# Nanobody mutations against a Planctomycetota DUF1841 protein

The target is a DUF1841 family protein from Planctomycetota, possibly a single domain of it.

Target sequence: MTKKRRHNEKLSEDDALQLVLKSHPEWRRQWERGTLPDEMLGEDGEPMSPHMHLQIHVVVERQLADDEPKGVVAVARELEQLGVSKHEVRHAIGRAVANQLWKLMHELREFDVDEYMAELREIVKSYQ

Starting nanobody (VHH) sequence: EVQLVESGGGLVQAGGSLRLSCVASGISRMSFVLAWYRQPPGNERDWVATIVKGKISYADSVKGRFTVSRDNAKNTLYLQMNSLEPEDTATYYCWDFFRQIWGQGTLVTVSS

The two are predicted to dock like this:
């Protein structure tokens, strides 16, 4: 608590990571030691990358803190009003980030902010 | 404030080599997903290569001639370009997927 973000400052990556690590205590110690593995089994028994998972969460925390892209906070607020927990909101938004990564890797396209925001709005509709 | 700055471009004869650097400043750690793109004069930007952690993918037109590497201690992404052809003439950009930022570009001109 010795470091505060002023009202008009963007959330730093270091501060976002600390927020994310608080919600991933199983990985915080490994992260601090530099021993977090490149790959591990996910809950479904399939390989996953904890580093990539954390980085997606950092992106989501920064988006929500700064409302960038503009409108992402409104999406989160609507989902919460529909009964979606803050945790699930972050995972839903993270899934949209992951979809853009998939398109980069398989369709050779850069991040498309308009598609991303449209996907977020579809996610809201799916809970209505 | 995160910035990406490319360097290493210039004029080179066909068959020659260049190494481009992309230095990230204002951060303690580079993104796990970085890419090189290029924009030939008068044309749209084309994908060149992507690195996802340690996995690298290349456009067909550069496979076997270009090599991507990264040095996390220096926050630097590299593009080694060998056997350059006039068709490789372009402004080369590095791009950070998670931060959604581009470098300013570095011009590579390959003369025949």

The site is mostly helical and includes a stretch from H51 to V59, a largely hydrophobic stretch from V97 to F111, and the acidic E13. Both chains are numbered sequentially, without an antibody numbering scheme. All structures and binding effects described here are computed, and none is measured.

Each mutant is built on, and compared with, the working design, the best binder predicted up to that point. Mutations always refer to the binder.

## R29Y and F98S

In CDR1, R29 grazes target E13 and W31, while F98 in CDR3 packs on target M52, Q55, I56 and V59. The pair is predicted to make the binder looser than the working design, and no reliable pose emerges. Serine is probably too small and polar to cover that patch.

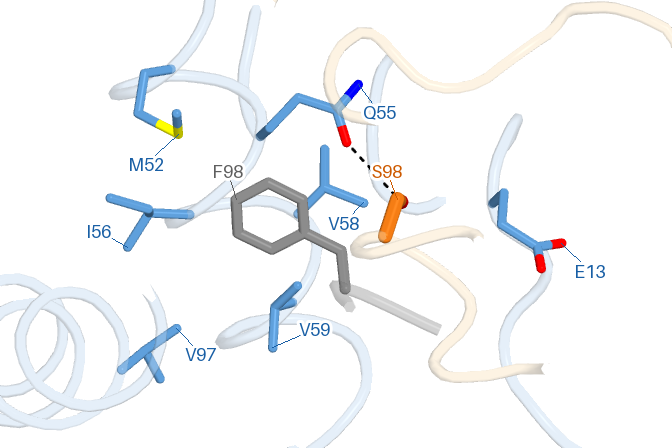
F98S near target M52, Q55, I56 and V59, with the old side chain gray, the new one orange and target residues blue. The close-ups each come from a single predicted structure, whose polar contacts are dashed; some don't hold up in repeat predictions, and the text doesn't count them.

## I27H, W95F and F98Q

I27 barely reaches target E13, W95 rests on target L104, E110 and F111, and F98 is replaced again. After these mutations, the binder is predicted to bind more loosely. Its pose is uncertain, but a second loss without the ring at 98 suggests that the ring matters.

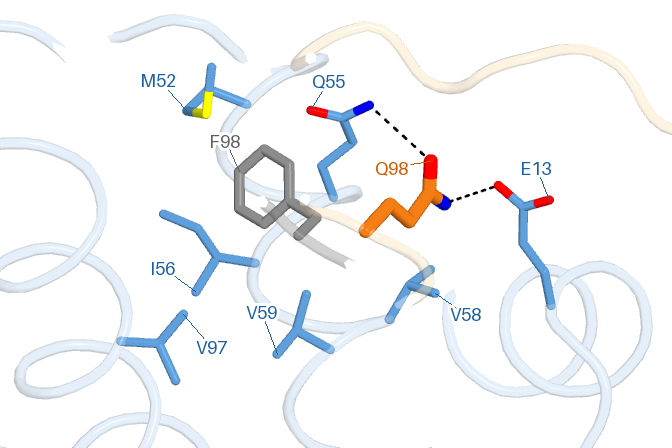
F98Q with target M52, Q55, I56 and V59.

## F32W and V33I

F32 packs on target H51, M52 and Q55, with a backbone hydrogen bond to Q55, and V33 touches target M52 and L101. As a result of enlarging both, predicted affinity decreases. No dependable pose is found, so crowding around target M52 is only a possible cause.

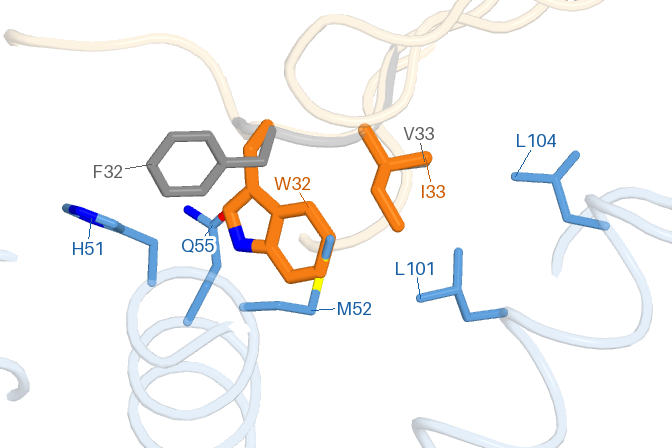
F32W and V33I laid onto the earlier design's pose, near target H51, M52, Q55 and L101.

## K53Q, F97I and F98Y

K53 in CDR2 forms a salt bridge with target D38, F97 packs on target Q100, L101, L104 and F111, and F98 lies beside it. The mutant's predicted affinity is about level with the working design's, which stays in place.

The pose shifts: Q53 meets target S49 and M52, I97 meets target M105, and Y98 packs on target Q55 and V59 while hydrogen bonding to the Q55 backbone. Binder R29 takes over the bridge to target D38, and binder R45 loses its bridge to target E110. Gains and losses appear to cancel.

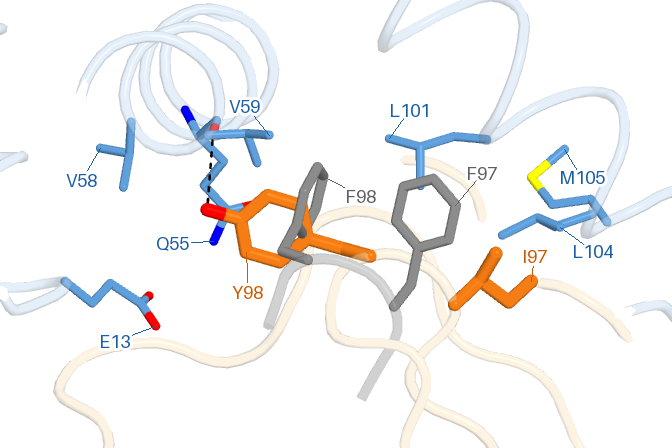
F98Y and F97I with target Q55, V59, L101 and M105.

## S28H, F32H and W95M

S28 grazes target D14, F32 lies on target H51, M52 and Q55, and W95 on target L104, E110 and F111. These mutations are predicted to leave the binder neither tighter nor looser, and are not kept. H32 retains only target M52, while H28 and M95 make no steady contact. The contacts do not explain why this costs so little.

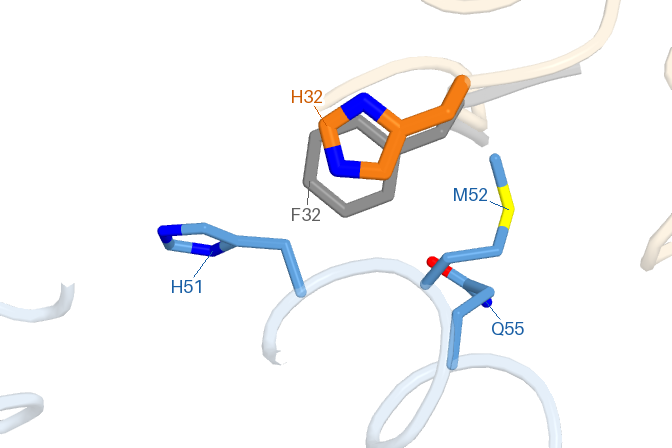
F32H with target H51, M52 and Q55.

## K53Y and Q100G

K53 pairs with target D38, and binder Q100 packs on target F111. After both are replaced, the binder is expected to bind more loosely, with no trustworthy pose. K53Q gave up the same bridge without an overall loss, so tyrosine's bulk or glycine's flexibility is the likelier cause.

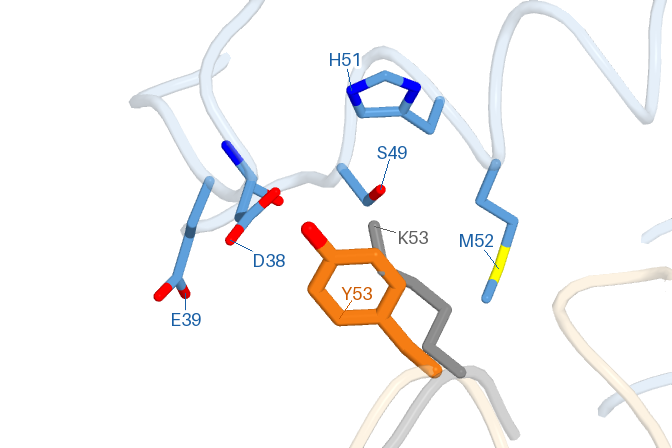
K53Y near target D38, S49 and M52.

## F97V and R99K

F97 covers target L101, L104 and their neighbors, while R99 forms a salt bridge with target E13 close to the like-charged target R62. With these mutations, predicted affinity decreases and the pose is unresolved. Valine may cover too little surface, and lysine may pair less well with the glutamate.

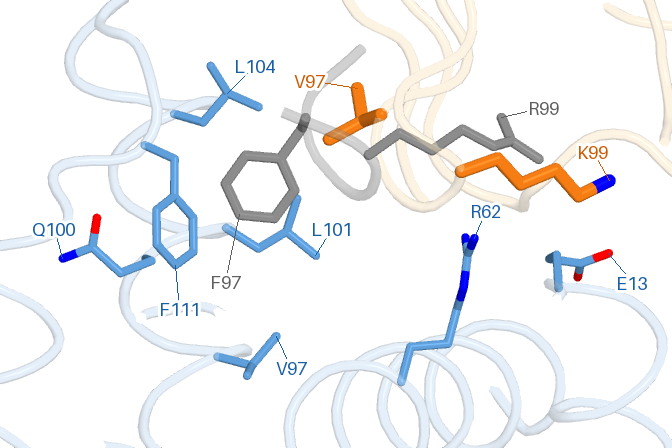
F97V and R99K with target E13, R62, L101, L104 and F111.

## S31P, F32T and F97S

S31 brushes target Q55, and the two phenylalanines pack around target M52 and L101, respectively. The mutant shows a predicted affinity loss and no reliable pose. Removing two rings probably sacrifices hydrophobic burial, and proline may also distort CDR1.

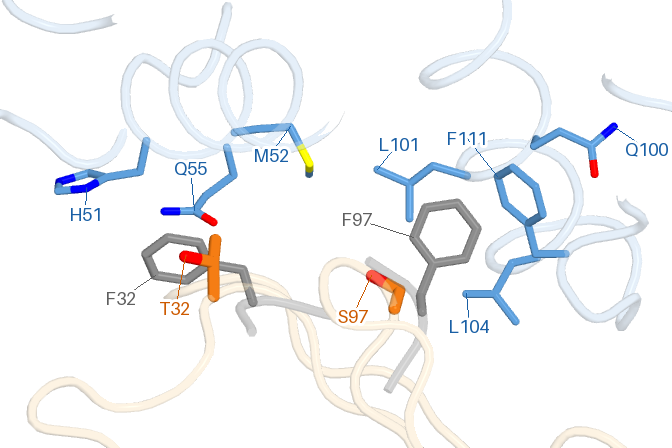
F97S and F32T with target M52, Q55, L101 and F111.

## R29F and V33A

R29 only skims target E13 and W31, whereas V33 packs on target M52 and L101. The pair is predicted to make the binder much tighter, and the mutant becomes the working design.

F29 packs on target E13, Q55 and V58, while A33 hardly reaches target L101. Binder S28 and M30 gain backbone hydrogen bonds to target E13 and Q55, respectively. The ring may anchor CDR1 while alanine lets it settle closer, though their contributions cannot be separated.

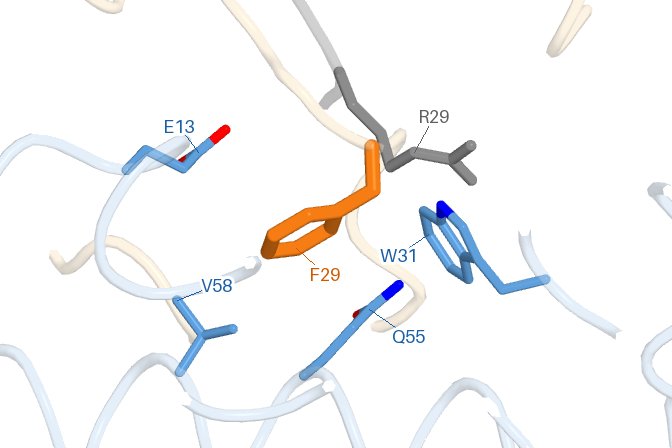
R29F with target E13, W31, Q55 and V58.

## S28H, F29R and F97Y

S28 now holds target E13, F29 sits on target E13, Q55 and V58, and F97 on the surface around target L101. After these mutations, the binder is predicted to bind far more loosely.

H28 moves to target W31, and R29 to target D38 and H51. Y97 keeps most of the old packing. The new salt bridge from R29 to target D38 apparently cannot replace CDR1's former seating.

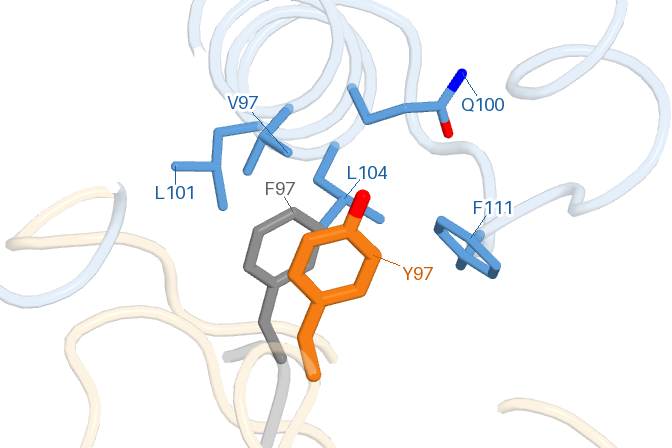
F97Y with target Q100, L101, L104 and F111.

## G26A and A33Y

G26 has no steady target contact, and A33 just reaches target L101. As a result of the two mutations, predicted affinity falls sharply. A26 makes no lasting contact either. Y33 packs on target L101 and L104, but binder T50 loses L104, suggesting that the ring wedges the surfaces apart.

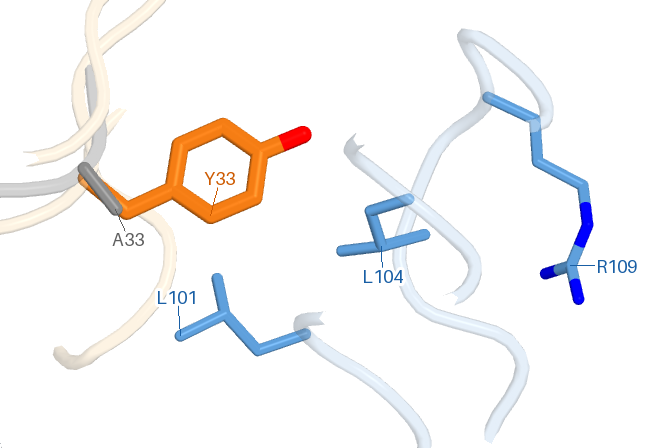
A33Y with target L101, L104 and R109.

## M30I and F32L

Both residues hydrogen bond to target Q55 through the backbone, and F32 also packs on target H51, M52 and Q55. The mutant gives a predicted affinity gain and is carried forward.

I30 and L32 preserve those contacts. Binder K53 gains packing on target M52, while binder Y37 loses target E110. Leucine may fit more compactly than phenylalanine, but the contacts say little about the gain.

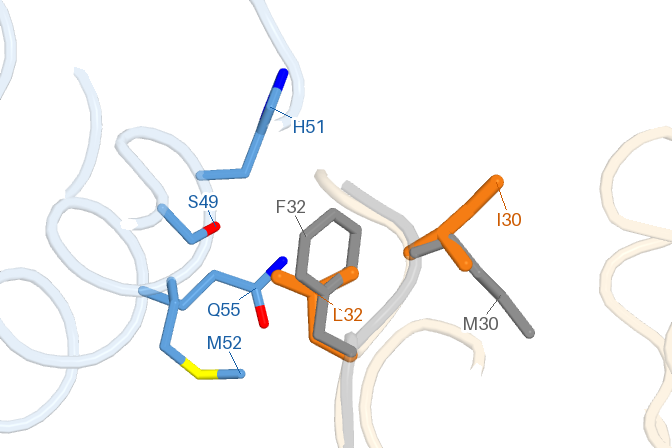
F32L and M30I with target H51, M52 and Q55.

## L34M, K53D and F97W

L34 has no steady target contact, K53 now packs on target S49 and M52, and F97 spans target V97, Q100, L101, L104 and F111. These mutations are expected to make the binder tighter, and all three join the working design.

W97 keeps every partner except target V97, D53 keeps target M52, and M34 stays off the interface. Binder Y37 gains a hydrogen bond to target E110, while binder W95 loses packing on target L104 and F111. The larger ring at 97 may fill this hydrophobic surface better.

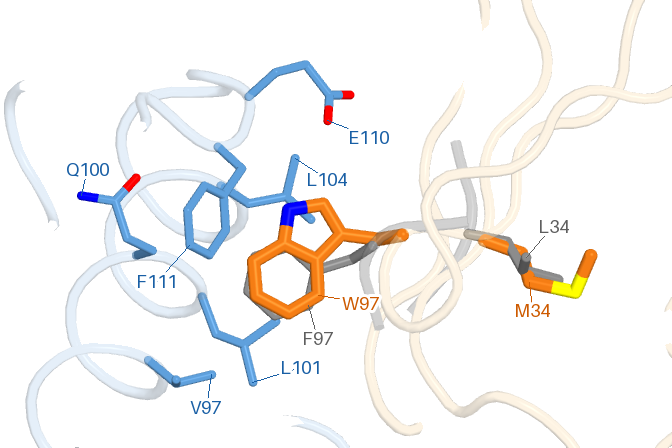
F97W and L34M with target L101, L104, E110 and F111.

## S28F, S31D and D53E

S28 hydrogen bonds to target E13, S31 grazes target Q55, and D53 touches target M52. After these mutations, the binder is predicted to bind more loosely.

F28 trades target E13 for D14 and L17, D31 remains marginal, and E53 adds a hydrogen bond to target S49. Losing the backbone bond at 28 may outweigh the additions.

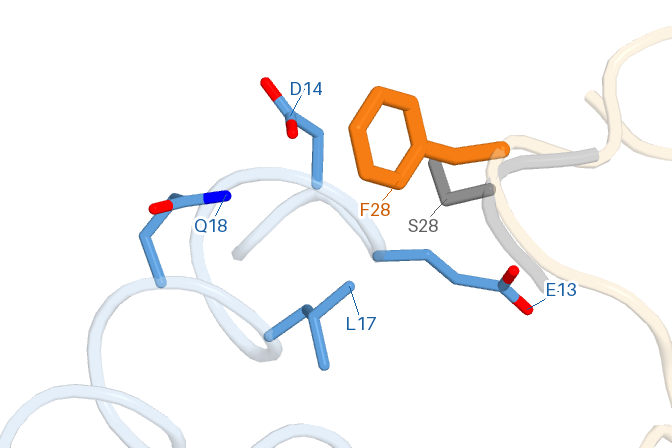
S28F with target E13, D14 and L17.

## L32W and W97F

L32 packs on target H51, M52 and Q55, and W97 on target Q100, L101, L104 and F111. As a result of these mutations, predicted affinity drops steeply.

Both positions keep their partners, W32 adding target D38 and F97 adding target V97, but binder Y37 loses its bond to target E110. Tryptophan at 32 has now accompanied two losses and may be too bulky, although the reversal at 97 could also contribute.

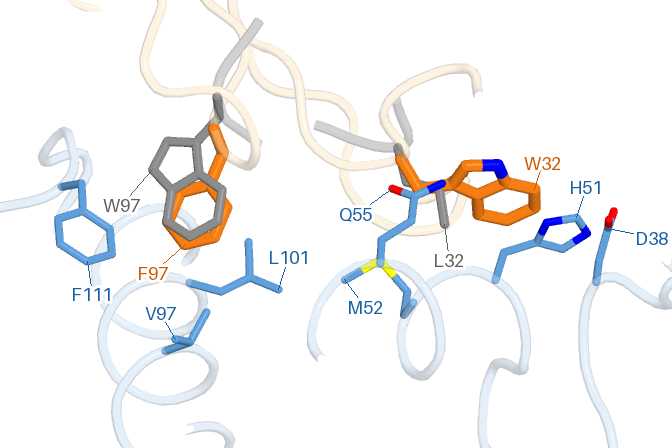
W97F and L32W with target D38, M52, L101 and F111.

## D53A and R99Y

D53 rests on target M52, and R99 forms the salt bridge with target E13. The mutant shows a large predicted affinity loss. A53 scarcely reaches target M52, while Y99 packs on target E13 and binder S28 stops doing so. A neutral ring probably substitutes poorly for the charge pair.

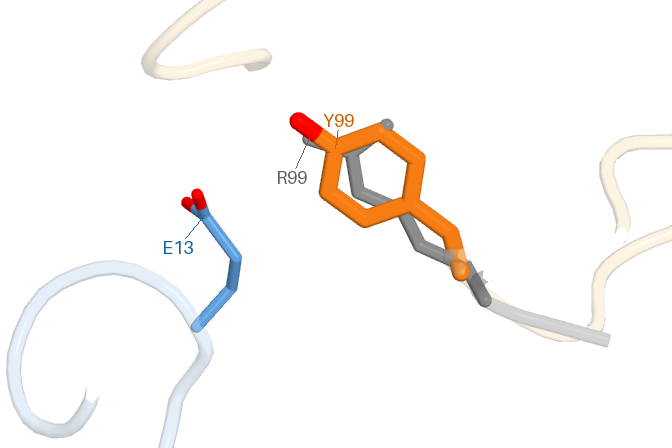
R99Y with target E13.

## S28Y, A33I and S57I

S28 holds target E13, while A33 and S57 barely reach target L101 and L108, respectively. These mutations are predicted to make the binder much looser.

Y28 keeps the backbone bond and adds target D14, I33 packs on target M52 and L101, and I57 on target M105 and L108. Yet binder T50 loses target L104, as it did with A33Y, again suggesting too much bulk at 33.

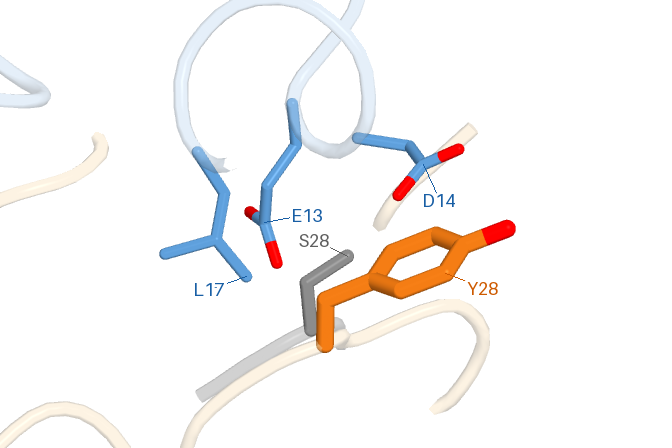
S28Y with target E13, D14 and L17.

## The final design

The best design carries R29F, M30I, F32L, V33A, L34M, K53D and F97W. It is predicted to bind far more tightly than the starting nanobody, with a confidently modelled interface.

Final sequence: EVQLVESGGGLVQAGGSLRLSCVASGISFISLAMAWYRQPPGNERDWVATIVDGKISYADSVKGRFTVSRDNAKNTLYLQMNSLEPEDTATYYCWDWFRQIWGQGTLVTVSS

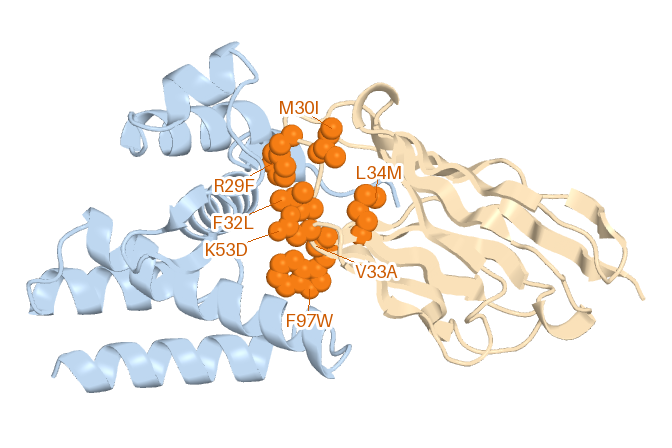
The final complex, with the target pale blue, the binder pale orange and side chains that differ from the start as orange spheres.

## What the target wants from a binder

The predictions favor three well-seated rings: F29 against target Q55 and V58, an aromatic at 98 over target M52, I56 and V59, and W97 on target L101, L104 and F111. They also favor a medium hydrophobic residue such as leucine at 32 and a small one at 33, with the CDR1 backbone hydrogen bonding to target E13 and Q55.

At the edges, the favored design keeps a small S28, R99 paired with target E13, D53 against target M52, and Y37 and W95 bonded to target E110. Binder W47, T50 and V52 cover the surface from target L101 to L108.

The models disfavor bulk at 28 once CDR1 is seated, larger residues at 33, tryptophan at 32, serine or glutamine at 98, and replacing R99. Extra contacts alone do not reliably raise predicted affinity. Because every mutant combines mutations, each positional preference remains an inference.